Nanobody substitutions against a Methanobrevibacter maturase-domain protein

The target is a group II intron maturase-specific domain-containing protein from Methanobrevibacter.

Target sequence: MVMYADDFVIFDQSEKAINKVFDILEPYLTKRGLVLAEDKTRITHISEGFDFLGFNCRRYNDQVSRVKPSKNSIKRFVEKVKEICKSSNGSNIGVVINKLNPVIRGTANYWRHVVSKDIFSRMDSYLWWKVYKFLLRLHPNKSKTWIKNRYYPFYYDGKHYGNWIATDPKTGKILEKMAWTPIKRYIMIKHDFSPYDKDKEEYFENRRTTFCFYTR

Starting nanobody, numbered sequentially along the chain: QVKLEESGGGSVQAGGSLRLSCAASGHIFSDYAMGWFRQVPGKEREGVARILSNGIYIWYADSVRDRFTISQDNAKNTVYLQMNSLKLEDTAIYYCTLDEYDDDDYDFDDRVWGQGTQVTVSS

Predicted complex (target, then binder):
Amino acid sequence: MVMYADDFVIFDQSEKAINKVFDILEPYLTKRGLVLAEDKTRITHISEGFDFLGFNCRRYNDQVSRVKPSKNSIKRFVEKVKEICKSSNGSNIGVVINKLNPVIRGTANYWRHVVSKDIFSRMDSYLWWKVYKFLLRLHPNKSKTWIKNRYYPFYYDGKHYGNWIATDPKTGKILEKMAWTPIKRYIMIKHDFSPYDKDKEEYFENRRTTFCFYTR
Amino acid sequence: QVKLEESGGGSVQAGGSLRLSCAASGHIFSDYAMGWFRQVPGKEREGVARILSNGIYIWYADSVRDRFTISQDNAKNTVYLQMNSLKLEDTAIYYCTLDEYDDDDYDFDDRVWGQGTQVTVSS
Repeated sequence: MVMYADDFVIFDQSEKAINKVFDILEPYLTKRGLVLAEDKTRITHISEGFDFLGFNCRRYNDQVSRVKPSKNSIKRFVEKVKEICKSSNGSNIGVVINKLNPVIRGTANYWRHVVSKDIFSRMDSYLWWKVYKFLLRLHPNKSKTWIKNRYYPFYYDGKHYGNWIATDPKTGKILEKMAWTPIKRYIMIKHDFSPYDKDKEEYFENRRTTFCFYTR
Repeated sequence: QVKLEESGGGSVQAGGSLRLSCAASGHIFSDYAMGWFRQVPGKEREGVARILSNGIYIWYADSVRDRFTISQDNAKNTVYLQMNSLKLEDTAIYYCTLDEYDDDDYDFDDRVWGQGTQVTVSS
């Protein structure tokens, strides 16, 4: 059983074994005046996966268990980006960059400890597109070429980036890339990480688990 | 429903070139990005290149930057991957992808994948 606050996950080889654990837990919780939230309690085959603490845990077709950012975690990030871009309509790109960069850094630092290379690339593409759409609204009478030339330099800081980097031409500040955050799944500074992330991968890989029981 | 068809894979000696194509069929209602992933057996898929339908955003993985060029033909809904100066480590199955963007509802799980095309680089 893996626990964090009021949430827990139980792993076993069969649904019958999980139901035996449930039969033990329910009387114990009832004696303490506690009940399981049935709408938040699931028995799931590990190949279907489950979400816990903003991550999705799943066994894939190659029989390898992986931890990735959950769909809801990605949705929350996308909604934050939408809110920042909408609330910044009519402002310069510097306002958008200053509001987005802390969110980009914070999210990348949270996700960097799991399987995240693809999500970083996809979010960088999404962020680029959202800022581009913002610039189209800011400059409705300018061509796409004009916007490209003004905000997406071919070179930045003496390096060739090929329009990949959105830049504030007034300050030189850039929209940061999640992909620039190193993935550190292999090397962990345990005092700064939840031990859960590493232990969860080891836990899944070292057990022949088929089903899990979890609450959220 | 969007479908992707890759072509252009094959065998080539190190230092050679290949051109991959990916044609999208079906109805695409919004802005989109197309790109390429590759997978070496026993490893995870890795992103290679991506291009938005507006032709402005182009991304390359560091391992292929300056050797590979992604381009598009919007009239045909087709992207190309020109692979030059091929190395042994470029041997993989190459997958085409398509992501649609929507101002109202972006869904990470709606990515479309092609069936893959083998690229083999020999010494």

Every structure and effect reported here comes from computational prediction, not from measurement.

(1) The L52M/I56L variant is predicted to bind tighter than the starting design and becomes the running best. In CDR2, M52 rests on target W128 and W129, as the leucine did. L56 stays against target W128 and Y132, trades K148 for K144 and W164, and adds a backbone hydrogen bond to W164. Side chains free of branching near the backbone may fit this aromatic surface well, although neither substitution is tested alone.

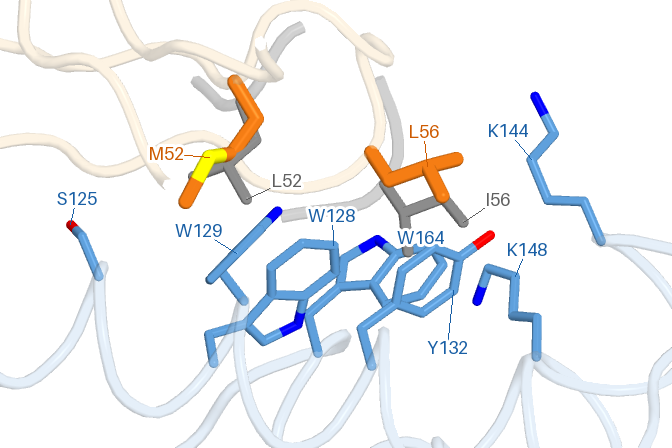
I56L and L52M near target W128, W129, Y132 and W164, with old side chains gray, new ones orange and target residues blue. Only one of the repeated predictions is pictured each time, with dashes for its possible hydrogen bonds; a bond that most other predictions lack is treated as absent in the text.

(2) Carrying D31G/Y101E, the modelled complex appears less stable than the running best. In CDR1, glycine gives up the aspartate's hydrogen bond to target W129 and salt bridge with K133. In CDR3, E101 hydrogen-bonds to target S125 and W129 but loses the tyrosine's packing against Y126. The new polar contacts apparently do not repay these losses.

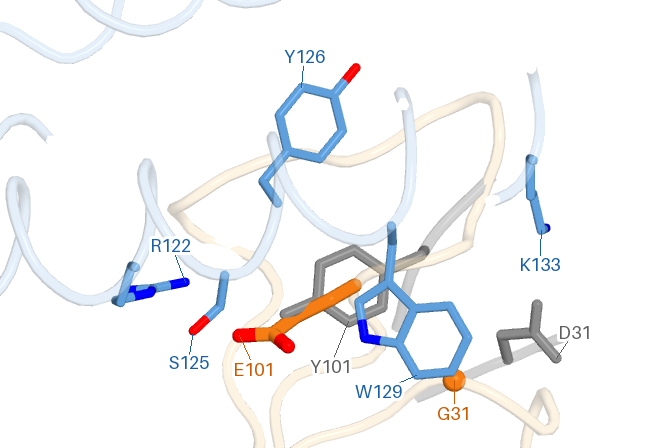
Y101E and D31G with target S125, Y126, W129 and K133.

(3) Should M52R/N54W/L56I/F108E be adopted, the target is expected to be held far more weakly. The variant cannot be placed reliably, so its contacts are unknown. Charges replace M52, which lies on target W128 and W129, and CDR3 residue F108, which lies among target I74, I119, R122 and M123. Burying those charges could be costly, as could the added bulk at binder position 54.

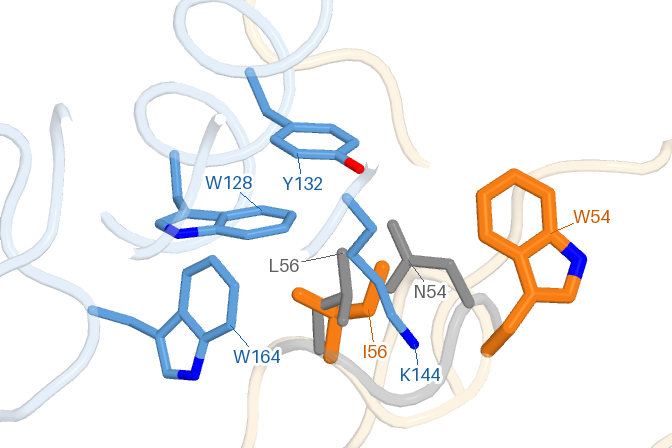
L56I and N54W laid onto the earlier design's pose, with target W128, Y132, K144 and W164.

(4) In silico, the affinity of the D99E/D105E variant improves over the running best, and both CDR3 substitutions are carried forward. E99 preserves the salt bridge with target R122 and now also packs against it, plausibly thanks to its extra methylene. Binder position 105 loses only a marginal contact with target K82.

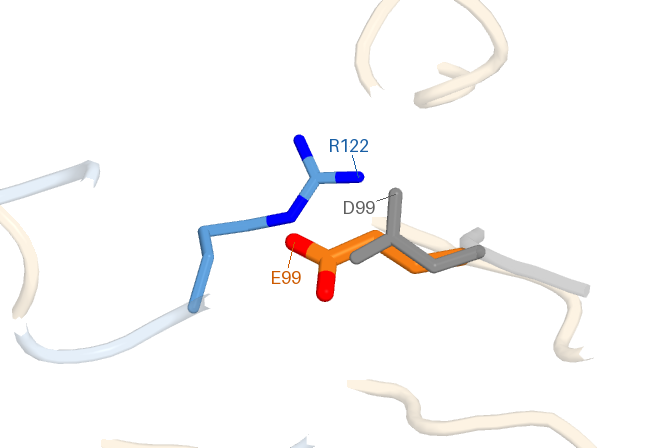
D99E beside target R122.

(5) The Y57L/D103M variant and the running best are predicted to bind about equally, so neither substitution is kept. In CDR2, L57 retains target W128 and exchanges S125 for D124, N163 and K177. In CDR3, M103 replaces a salt bridge to target K130 with packing across Y126, W129 and K130. Binder E99 also loses its salt bridge, so added packing may be offsetting lost charge pairs.

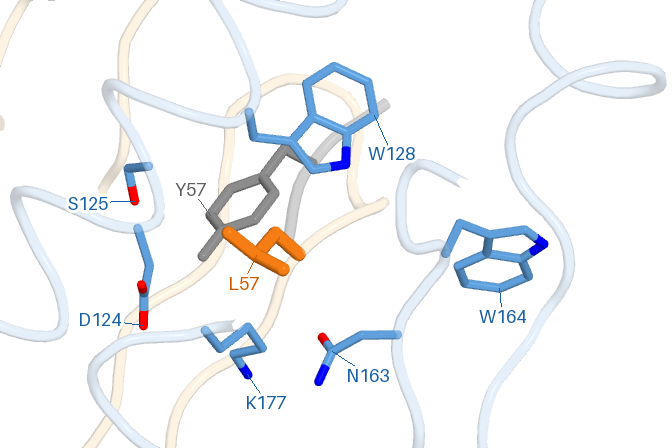
Y57L with target D124, S125, W128, N163 and K177.

(6) With Y57F/D109Q, the computed complex looks less stable than the running best. F57, lacking the hydroxyl, leaves target S125 for a largely aromatic patch that includes Y132, Y152 and W164. In CDR3, neutral Q109 forfeits the salt bridge with target K71. The pose also shifts, parting framework F37 from target D118 and breaking the salt bridge from binder E44 to target R66, so the cost may be widely spread.

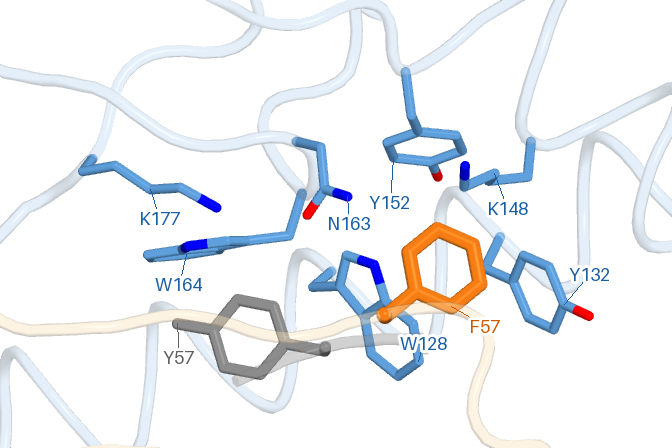
Y57F with target W128, Y132, K148, Y152 and W164.

(7) If F29L/S30K/A33L/R111L is adopted, the target is predicted to be held more tightly, and this variant becomes the running best. In CDR1, positions 29 and 30 make no lasting target contact before or after, and L33 only grazes target S125. In CDR3, R111L removes a salt bridge with target D118 but also a positive charge close to target R122. Relief of that repulsion is a plausible contributor, though it is not isolated.

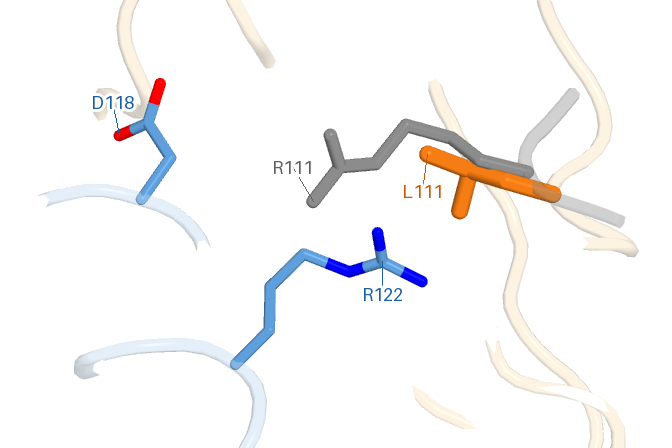
R111L with target D118 and R122.

(8) The computed affinity of I58L/Y101H/Y106F/F108L falls far below that of the running best. In CDR2, L58 still meets target W164. In CDR3, H101 retains target W129 but loses both the packing on Y126 and the hydrogen bond to its backbone. L108 withdraws from target I119 and M123, while F106 spreads onto target I74, R122 and M123. The smaller side chains may fit these helices less well.

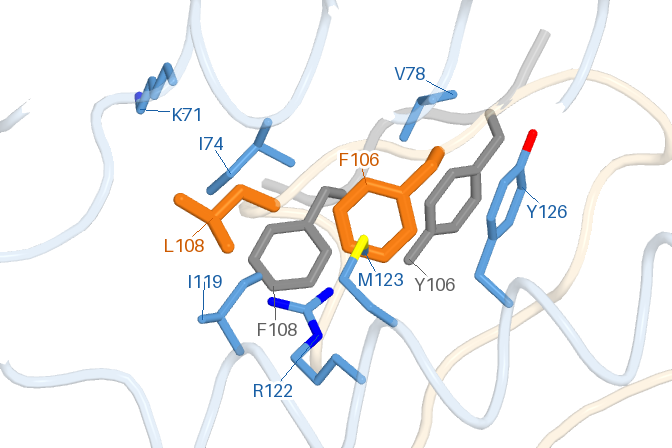
Y106F and F108L with target I74, V78, I119, M123 and Y126.

(9) The L56P/Y57H/Y106L/F108L variant is predicted to bind much more weakly than the running best. P56 keeps target Y132 but loses W128 and K144, and H57 lacks the tyrosine's hydrogen bond to target S125. L106 still reaches target V78 and Y126, whereas L108 loses target I119. Thinner packing in both loops may account for the drop.

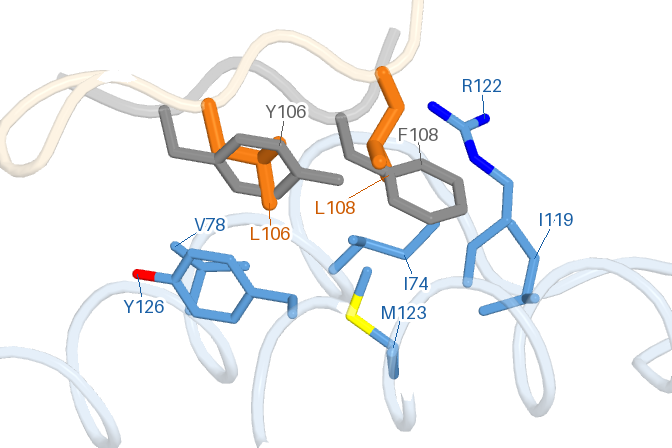
F108L and Y106L with target I74, V78, I119 and Y126.

(10) Carrying L29P/F108P, the modelled complex appears about as stable as the running best, which is retained. Binder position 29 remains out of steady contact. P108 keeps target I74 and the backbone hydrogen bond to R122, but gives up packing on I119, R122 and M123. The contacts do not explain this tolerance, which cautions against blaming earlier declines simply on losing the F108 ring.

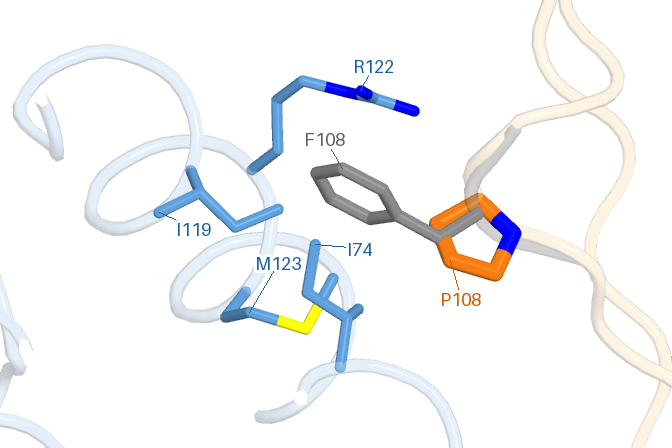
F108P with target I74, I119, R122 and M123.

(11) Should E99Q/D103I be adopted, the predicted hold on the target will be far weaker. No dependable pose emerges. In the running best, E99 pairs with target R122, and D103 with target K130 and R137. Neutralizing both acids at once probably removes too much of the attraction to this basic surface.

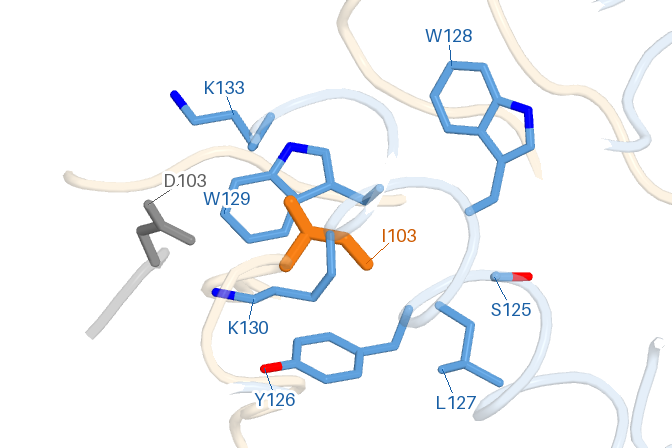
D103I laid onto the earlier design's pose, with target Y126, W129, K130 and K133.

(12) In silico, the affinity of E99S/Y101H declines sharply relative to the running best. Short, neutral S99 no longer engages target R122. H101 again keeps only target W129 and loses Y126. Either loss could be responsible, since both loosen the attachment of CDR3 to the same helix.

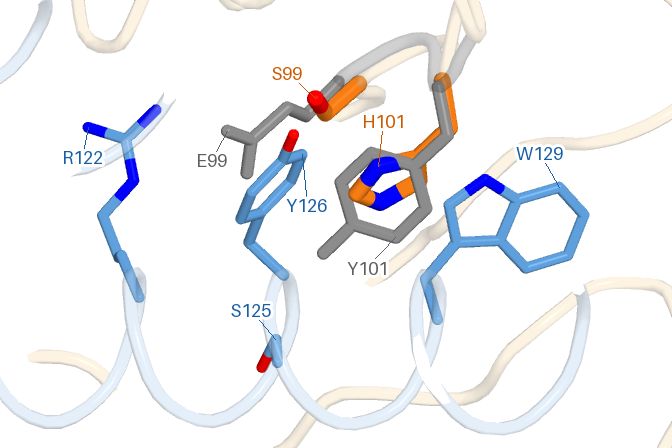
Y101H and E99S with target R122, S125, Y126 and W129.

(13) The Y57I/Y101F variant, set against the running best, is predicted to bind more weakly. I57 stays on target W128 and W164 but loses the hydrogen bond to S125. F101 still covers target Y126 and W129 but cannot hydrogen-bond to the Y126 backbone. With most packing preserved, the result suggests that one or both tyrosine hydroxyls contribute, though binder position 57 also loses its ring.

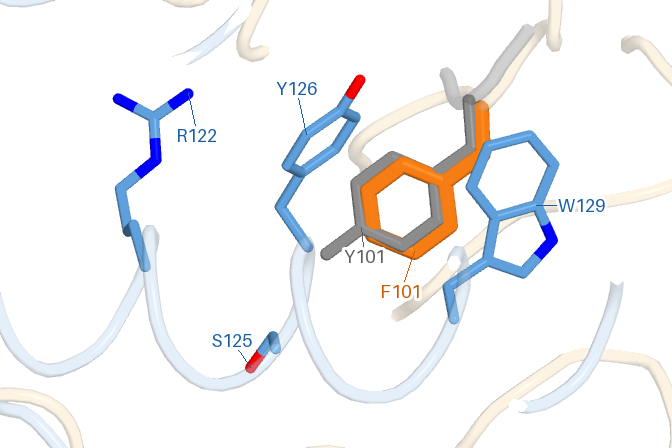
Y101F with target S125, Y126 and W129.

(14) With E100Q/E105Y/D110A/L111Q, the computed complex seems about as stable as the running best, and these CDR3 substitutions are set aside. Binder positions 100 and 110 have no persistent target partner in either form, and 105 only brushes target K82. Q111 turns a glancing contact with target R122 into packing and a hydrogen bond, without net gain for the variant. Acids that lack a salt bridge to the target appear dispensable here.

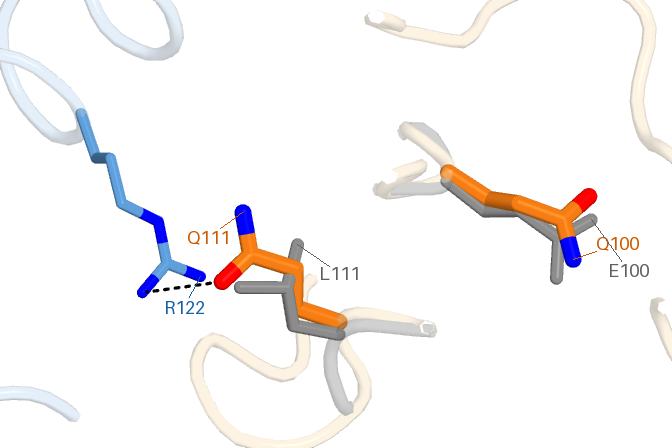
L111Q and E100Q with target R122.

(15) If Y57L/D103N is adopted, the target is expected to be held more weakly. L57 keeps the tyrosine's packing partners but not its hydrogen bond to target S125. N103 loses the salt bridges with target K130 and R137 and merely skims the helix. Y57L is tolerated alongside D103M in variant 5, perhaps because methionine supplies packing that asparagine does not, but the two backgrounds differ.

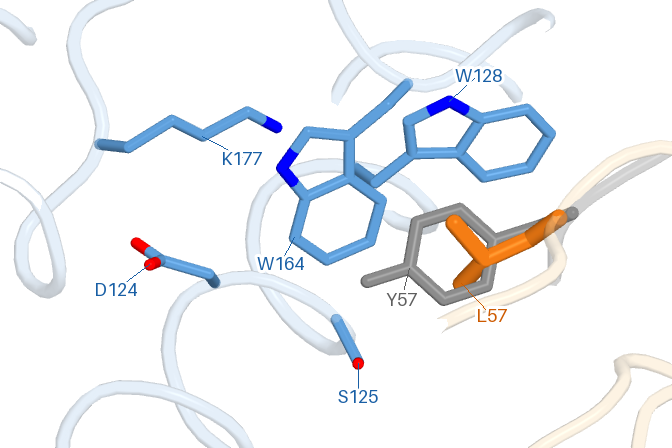
Y57L with target S125, W128 and W164.

The overall best is variant 7, which carries F29L/S30K/A33L/L52M/I56L/D99E/D105E/R111L. It is predicted to bind far better than the starting design, and its interface is modelled with confidence.

Final sequence: QVKLEESGGGSVQAGGSLRLSCAASGHILKDYLMGWFRQVPGKEREGVARIMSNGLYIWYADSVRDRFTISQDNAKNTVYLQMNSLKLEDTAIYYCTLEEYDDDEYDFDDLVWGQGTQVTVSS

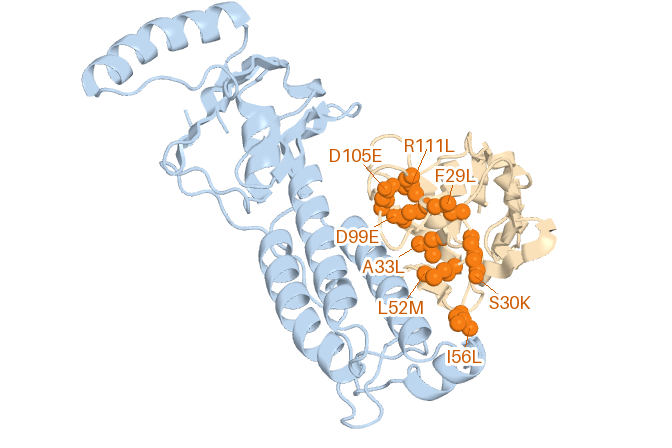
The whole final complex, with the target pale blue, the binder pale orange and side chains that differ from the start as orange spheres.

The predictions favor a binder that covers the target's aromatic residues and sets acids against the surrounding basic ones. In CDR2, nonpolar M52 and L56 suit the patch formed by target W128, W129 and Y132. Tyrosines at binder positions 57 and 101 combine packing with hydrogen bonds to target S125 and the Y126 backbone, respectively. Binder Y106 and F108 cover the hydrophobic surface around target I74, V78 and M123, although proline is tolerated at 108 alongside L29P. Every variant that replaces Y101 or Y106 fares worse, always with other substitutions present.

The favored charge pairs join binder E99 to target R122, binder D103 to target K130 and R137, binder D31 to target K133, and framework E44 to target R66 and K68. An uncharged residue such as leucine or glutamine appears to suit binder position 111, while 29, 100, 105 and 110 seem permissive. The predictions argue against placing charges on the nonpolar patches, shrinking several packing residues together, or removing paired acids without compensating contacts. Because every variant combines substitutions, these preferences for individual positions remain inferences.